Mutations in a nanobody designed against a Dothideomycetes acylphosphatase

The nanobody covered a mainly helical surface of its target, an acylphosphatase from Dothideomycetes, where acidic side chains lay beside a leucine and two histidines. Every structure and binding outcome described here was computed rather than measured.

Target sequence: MTSKRISYTVKGEVQGVSFRYYTCKEARKVGVTGFVTNASDGTVQGEAQGDENAIEDFLHYLHKGPSAASVTGVEQSDMATKADENGFSQK

Starting binder sequence: QVQLVESGGGLVQAGGSLRLSCAASGILVSDYLMAWYRQDPGKQRALVARIRKDGETGYDDSVKGRFTISRDNAKNTVHLQMNSLKPEDTAVYYCNAFNAKLSLHYWGQGTQVTVSS

Residues were numbered sequentially along each chain, without an antibody numbering scheme. All mutations were in the binder, and each variant was compared with the parent sequence, meaning the best design up to that point.

(1) The first variant combined p.Lys53Asn in CDR2 with p.Ala100Lys in CDR3. Lys53 had formed salt bridges with target Glu52 and Glu56, while Ala100 had touched target Glu56 and Leu59 and hydrogen-bonded through its backbone to Gln76. With these mutations, predicted affinity fell. No reliable pose emerged, so lost charge pairing and crowding at position 100 remained only possible explanations.

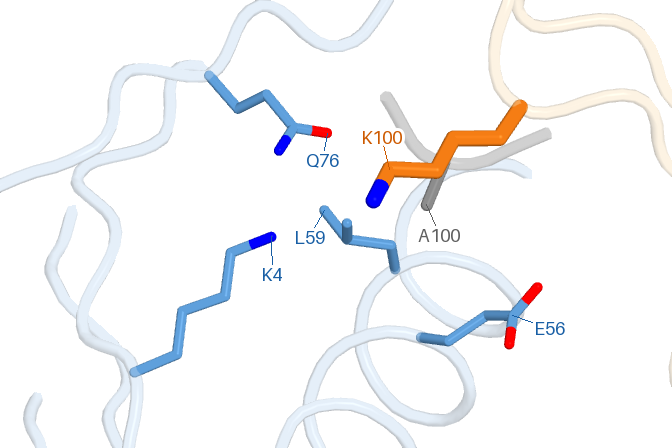
Mutation p.Ala100Lys, with the old side chain in gray, the new one in orange, and target Lys4, Glu56, Leu59 and Gln76 in blue. The close-ups each come from a single predicted structure, whose polar contacts are dashed; only those that persist from model to model count as bonds in the text.

(2) Mutations p.Ser30Arg and p.Asp54Ser altered CDR1 and CDR2. Ser30 had made no stable contact, whereas Asp54 had touched and hydrogen-bonded to target Asn53. The variant showed far better predicted binding and became the parent sequence. Neither new residue engaged the target steadily, but binder Arg52 gained a hydrogen bond to the backbone of target Asn53, among other contact changes. Both mutations made the binder more positive, which may have suited the acidic site.

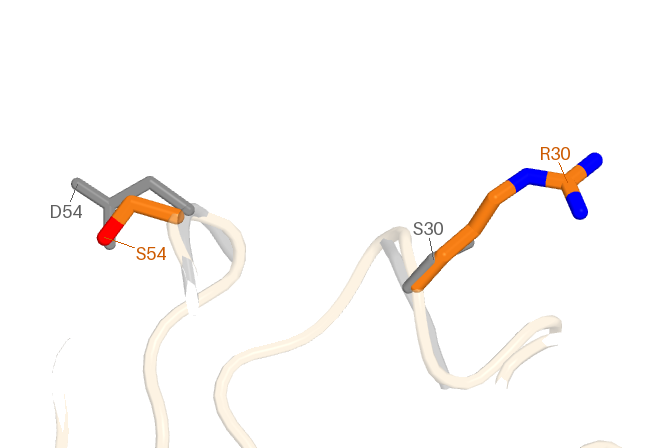
Mutations p.Asp54Ser and p.Ser30Arg, with the old binder superposed on the new pose and no target residue near enough to draw.

(3) Mutations p.Arg50Glu and p.Phe98Asn replaced an arginine paired with target Asp57 and a ring resting against target Leu59, His60 and His63. The binder was predicted to be far looser than the parent sequence. It could not be placed reliably, plausibly because glutamate would repel Asp57 and asparagine offered little nonpolar surface.

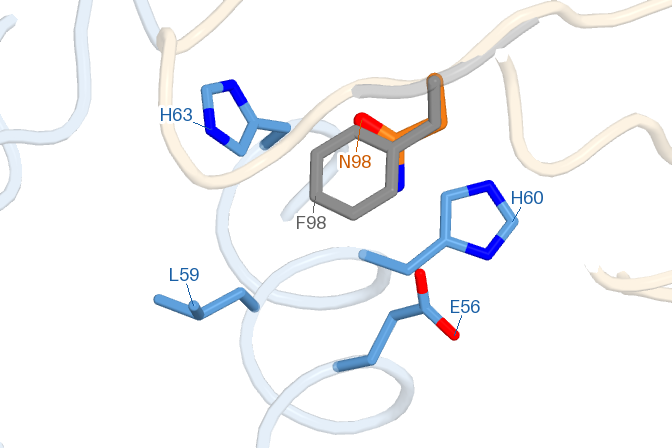
Mutation p.Phe98Asn, superposed on the earlier pose, with target Glu56, Leu59, His60 and His63.

(4) This variant carried p.Leu33Thr and p.Arg52Tyr. Leu33 had touched target Glu56, and Arg52 had contacted target Asn53 and formed salt bridges with Glu56 and Asp57. Computed affinity dropped sharply. No dependable complex was obtained, although neutral tyrosine would be unable to replace the arginine's salt bridges.

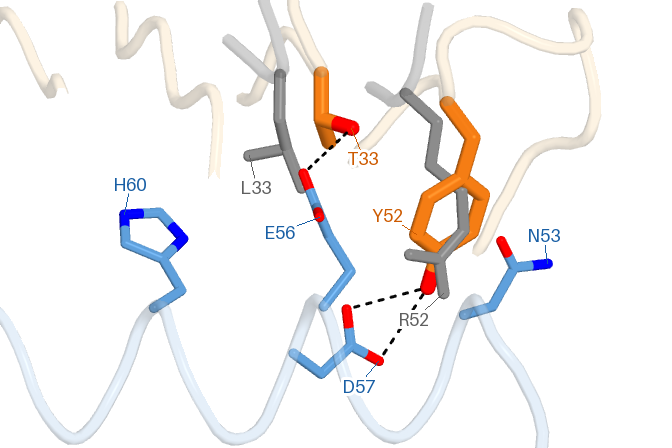
Mutations p.Arg52Tyr and p.Leu33Thr with target Asn53, Glu56, Asp57 and His60.

(5) Mutations p.Phe98Trp and p.Ser103Thr both lay in CDR3. Phe98 had covered target Leu59, His60 and His63, and Ser103 had hydrogen-bonded to the backbone of target Val74. The variant showed much poorer modelled binding. Trp98 kept the ring contacts and reached target Glu56, but Thr103 lay against target His63 instead of bonding to Val74, and binder Ala100 lost its bond to target Gln76. The added bulk may have pulled the loop from the target's strand.

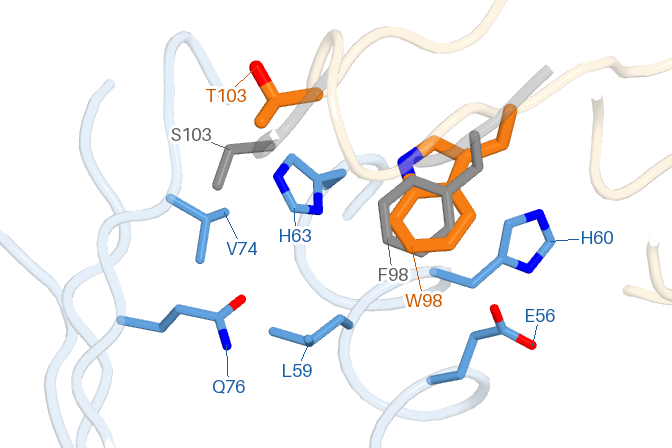
Mutations p.Phe98Trp and p.Ser103Thr with target Glu56, Leu59, His60, His63, Val74 and Gln76.

(6) Mutations p.Arg50Leu and p.Asn96Gly replaced, respectively, a salt-bridge partner of target Asp57 and a hydrogen-bond partner of target His60. Binding was expected to be far looser than with the parent sequence. Leu50 only grazed Asp57, and Gly96 made no lasting contact, suggesting that one or both polar interactions mattered.

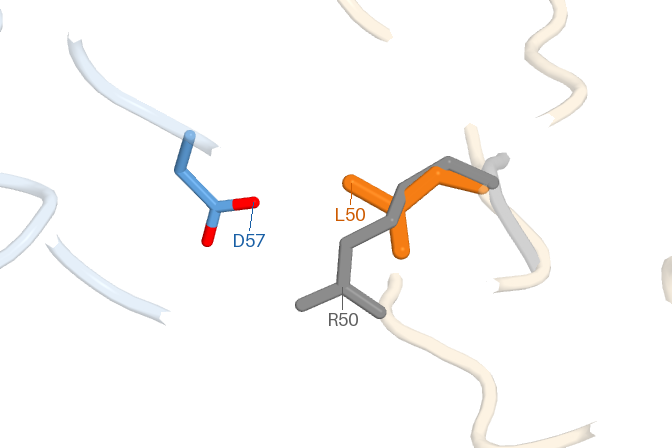
Mutation p.Arg50Leu with target Asp57.

(7) Two alanines were changed by p.Ala35Ile and p.Ala100Gly. Ala35 had brushed target His60, and the Ala100 backbone had bonded to target Gln76. Predicted affinity fell steeply, and no trustworthy pose was found. Isoleucine might have crowded His60, or glycine might have made CDR3 too flexible.

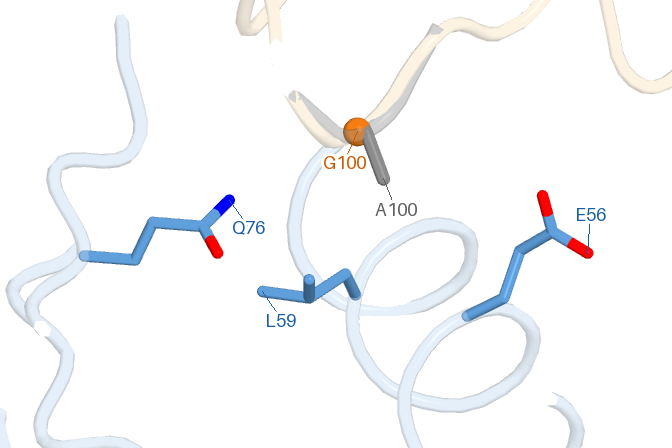
Mutation p.Ala100Gly with target Glu56, Leu59 and Gln76.

(8) Here p.Arg52Tyr accompanied p.Ala100Ser. Arg52 had engaged target Asn53, Glu56 and Asp57, and Ala100 had bonded to target Gln76. The variant showed far poorer computed binding and had no reliable pose. Its resemblance to variant 4 pointed toward the tyrosine substitution, although neither variant isolated it.

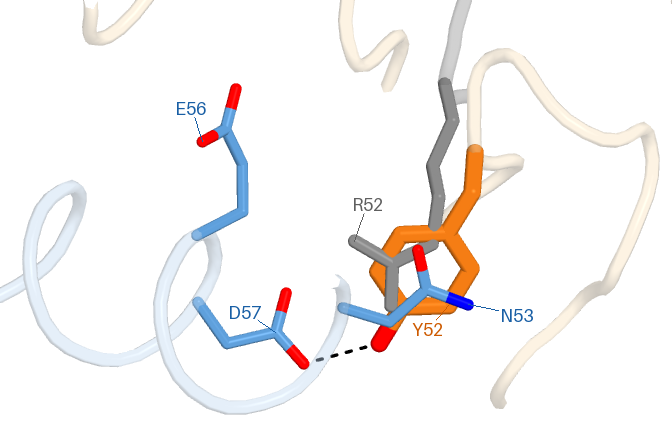
Mutation p.Arg52Tyr with target Asn53, Glu56 and Asp57.

(9) Mutations p.Phe98Tyr and p.Ala100Asn altered the ring over target Leu59, His60 and His63 and the residue bonded to target Gln76. The binder was predicted to hold much more loosely than the parent sequence. Its placement was uncertain, but burying new polar groups near Leu59 could have been costly.

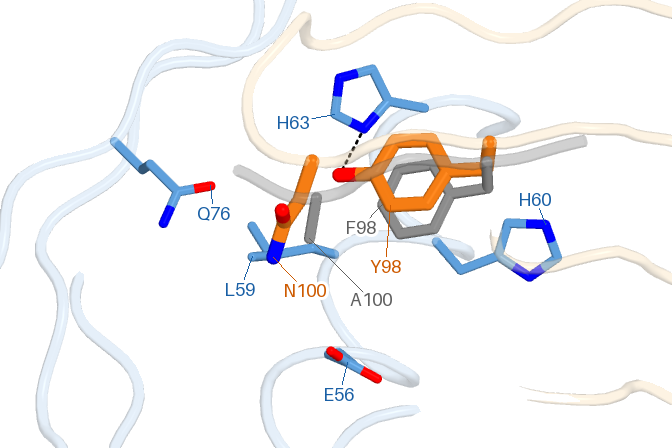
Mutations p.Phe98Tyr and p.Ala100Asn with target Glu56, Leu59, His60, His63 and Gln76.

(10) This variant combined p.Gly55Asp in CDR2 with p.His105Phe in CDR3. Gly55 had lacked stable contacts, while His105 had touched and hydrogen-bonded to target His63. Predicted affinity rose greatly, and both mutations entered the parent sequence. Asp55 made no steady contact, whereas Phe105 lay against target His60, His63 and Lys64. Broader packing probably outweighed the lost hydrogen bond, although a contribution from Asp55 could not be excluded.

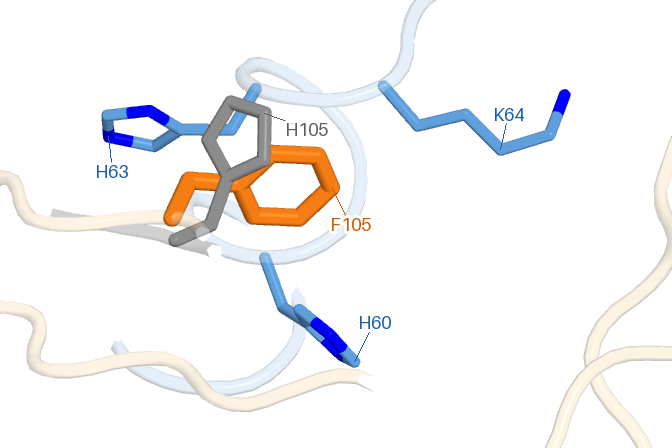
Mutation p.His105Phe with target His60, His63 and Lys64.

(11) Mutations p.Ala35Glu and p.Arg50Asn replaced the alanine skimming target His60 and an arginine paired with target Asp57. The variant showed much poorer predicted binding. Glu35 hydrogen-bonded to His60 but sat near the like-charged Asp57, and Asn50 had no stable partner. Adding a negative charge while removing a positive one probably made the approach to Asp57 unfavorable.

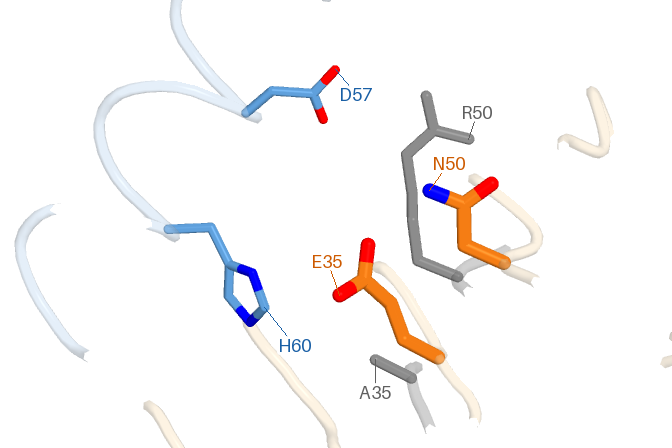
Mutations p.Ala35Glu and p.Arg50Asn with target Asp57 and His60.

(12) This variant carried p.Leu33Glu and p.Asn96Leu. Leu33 had rested against target Glu56 and His60, and Asn96 had hydrogen-bonded to that histidine. The binder was modelled as far looser than the parent sequence, with no dependable pose. Charge repulsion from the acidic helix and loss of the hydrogen bond were both plausible causes.

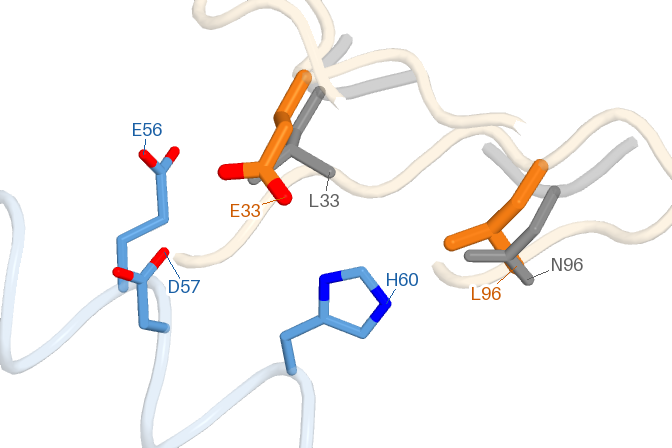
Mutations p.Leu33Glu and p.Asn96Leu with target Glu56, Asp57 and His60.

(13) Here p.Leu33Glu accompanied p.Phe98Ser, replacing side chains that had together covered target Glu56, Leu59, His60 and His63. Computed affinity dropped steeply. Glu33 lay near target Asp57, Ser98 scarcely reached target Glu56 and His60, and the pose shifted, separating binder Tyr37 from target His60 and Lys64. Repulsion and lost nonpolar packing may both have contributed.

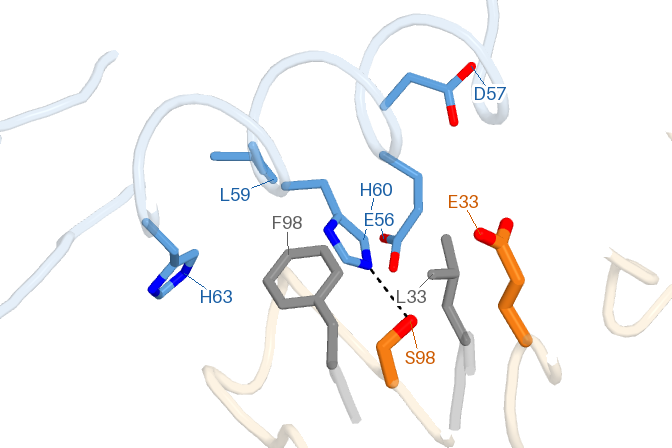
Mutations p.Phe98Ser and p.Leu33Glu with target Glu56, Asp57, Leu59, His60 and His63.

(14) Mutations p.Arg50Lys and p.Phe98Trp exchanged a cation facing target Asp57 and the ring covering target Leu59, His60 and His63. The variant showed poorer predicted binding. Lys50 kept the salt bridge and Trp98 added a hydrogen bond to His63, but binder Tyr37 and Ala100 lost their bonds to target His60 and Gln76, respectively. Both tryptophan variants lacked the Gln76 bond, suggesting that the larger ring displaced CDR3.

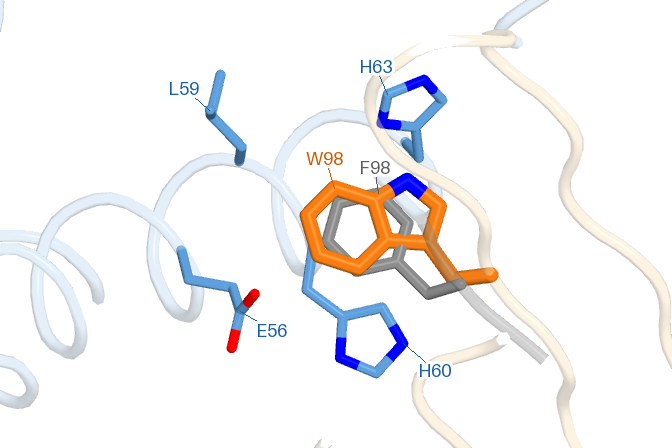
Mutation p.Phe98Trp with target Glu56, Leu59, His60 and His63.

(15) This variant combined p.Leu33Phe and p.Ala100Gly. Leu33 had touched target Glu56 and His60, and the Ala100 backbone had bonded to target Gln76. Binding was expected to be looser than with the parent sequence. Both replacements preserved those contacts, which therefore did not explain the result, although binder Tyr37 lost its hydrogen bond to His60.

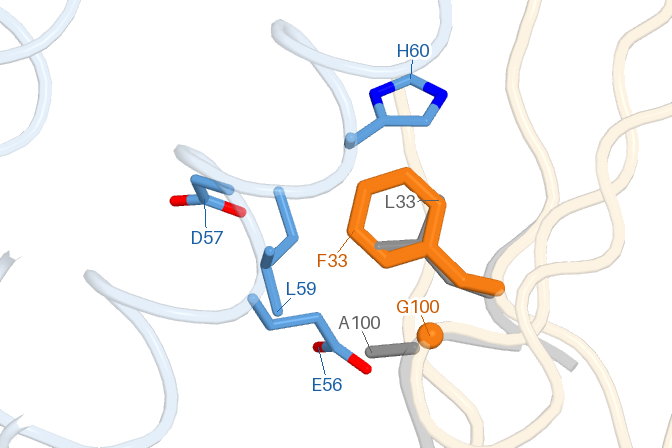
Mutations p.Leu33Phe and p.Ala100Gly with target Glu56, Asp57, Leu59 and His60.

(16) Mutations p.Arg52Thr and p.Phe105Met replaced the arginine engaging target Asn53, Glu56 and Asp57 and the ring against target His60, His63 and Lys64. Predicted affinity fell. Thr52 only brushed Asn53 and Glu56, while Met105 touched His63 and Lys64 but not His60. New hydrogen bonds elsewhere apparently did not offset the lost salt bridges and packing.

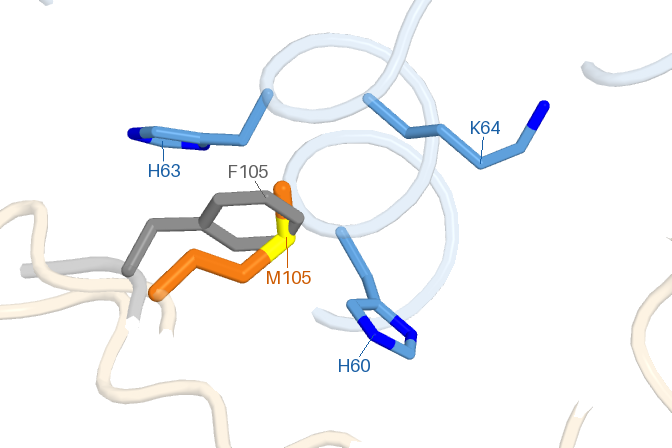
Mutation p.Phe105Met with target His60, His63 and Lys64.

The best design was variant 10, carrying p.Ser30Arg, p.Asp54Ser, p.Gly55Asp and p.His105Phe. Its interface was modelled with confidence, and its predicted binding was far better than that of the starting binder.

Final binder sequence: QVQLVESGGGLVQAGGSLRLSCAASGILVRDYLMAWYRQDPGKQRALVARIRKSDETGYDDSVKGRFTISRDNAKNTVHLQMNSLKPEDTAVYYCNAFNAKLSLFYWGQGTQVTVSS

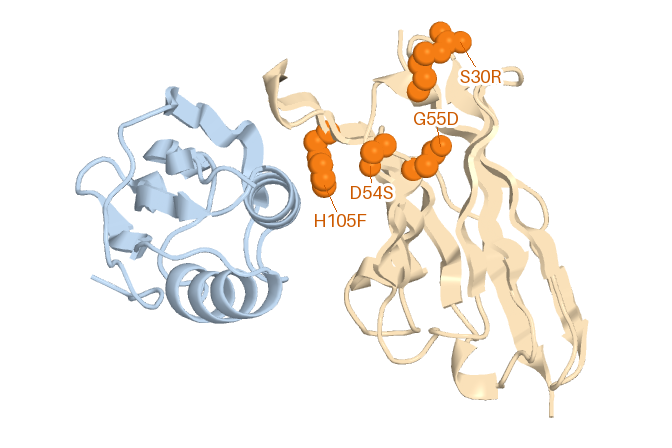
The final complex, with the target in pale blue, the binder in pale orange, and side chains differing from the start as orange spheres.

Because mutations came in pairs, preferences at single positions remained inferences. The predictions favored arginines at binder positions 50 and 52, facing the acidic patch of target Glu56 and Asp57, and phenylalanines at 98 and 105, together covering target Leu59, His60, His63 and Lys64. Around target His60, they favored binder Leu33 for packing, a small Ala35, and Tyr37 and Asn96 for hydrogen bonding. Small residues at binder positions 100 and 103, alanine and serine, tied CDR3 to target Gln76 and Val74. The predictions disfavored designs with glutamate at binder position 33 or 35, with either interface arginine replaced, with a larger or more polar residue at 98, or with any of the tested substitutes for Ala100.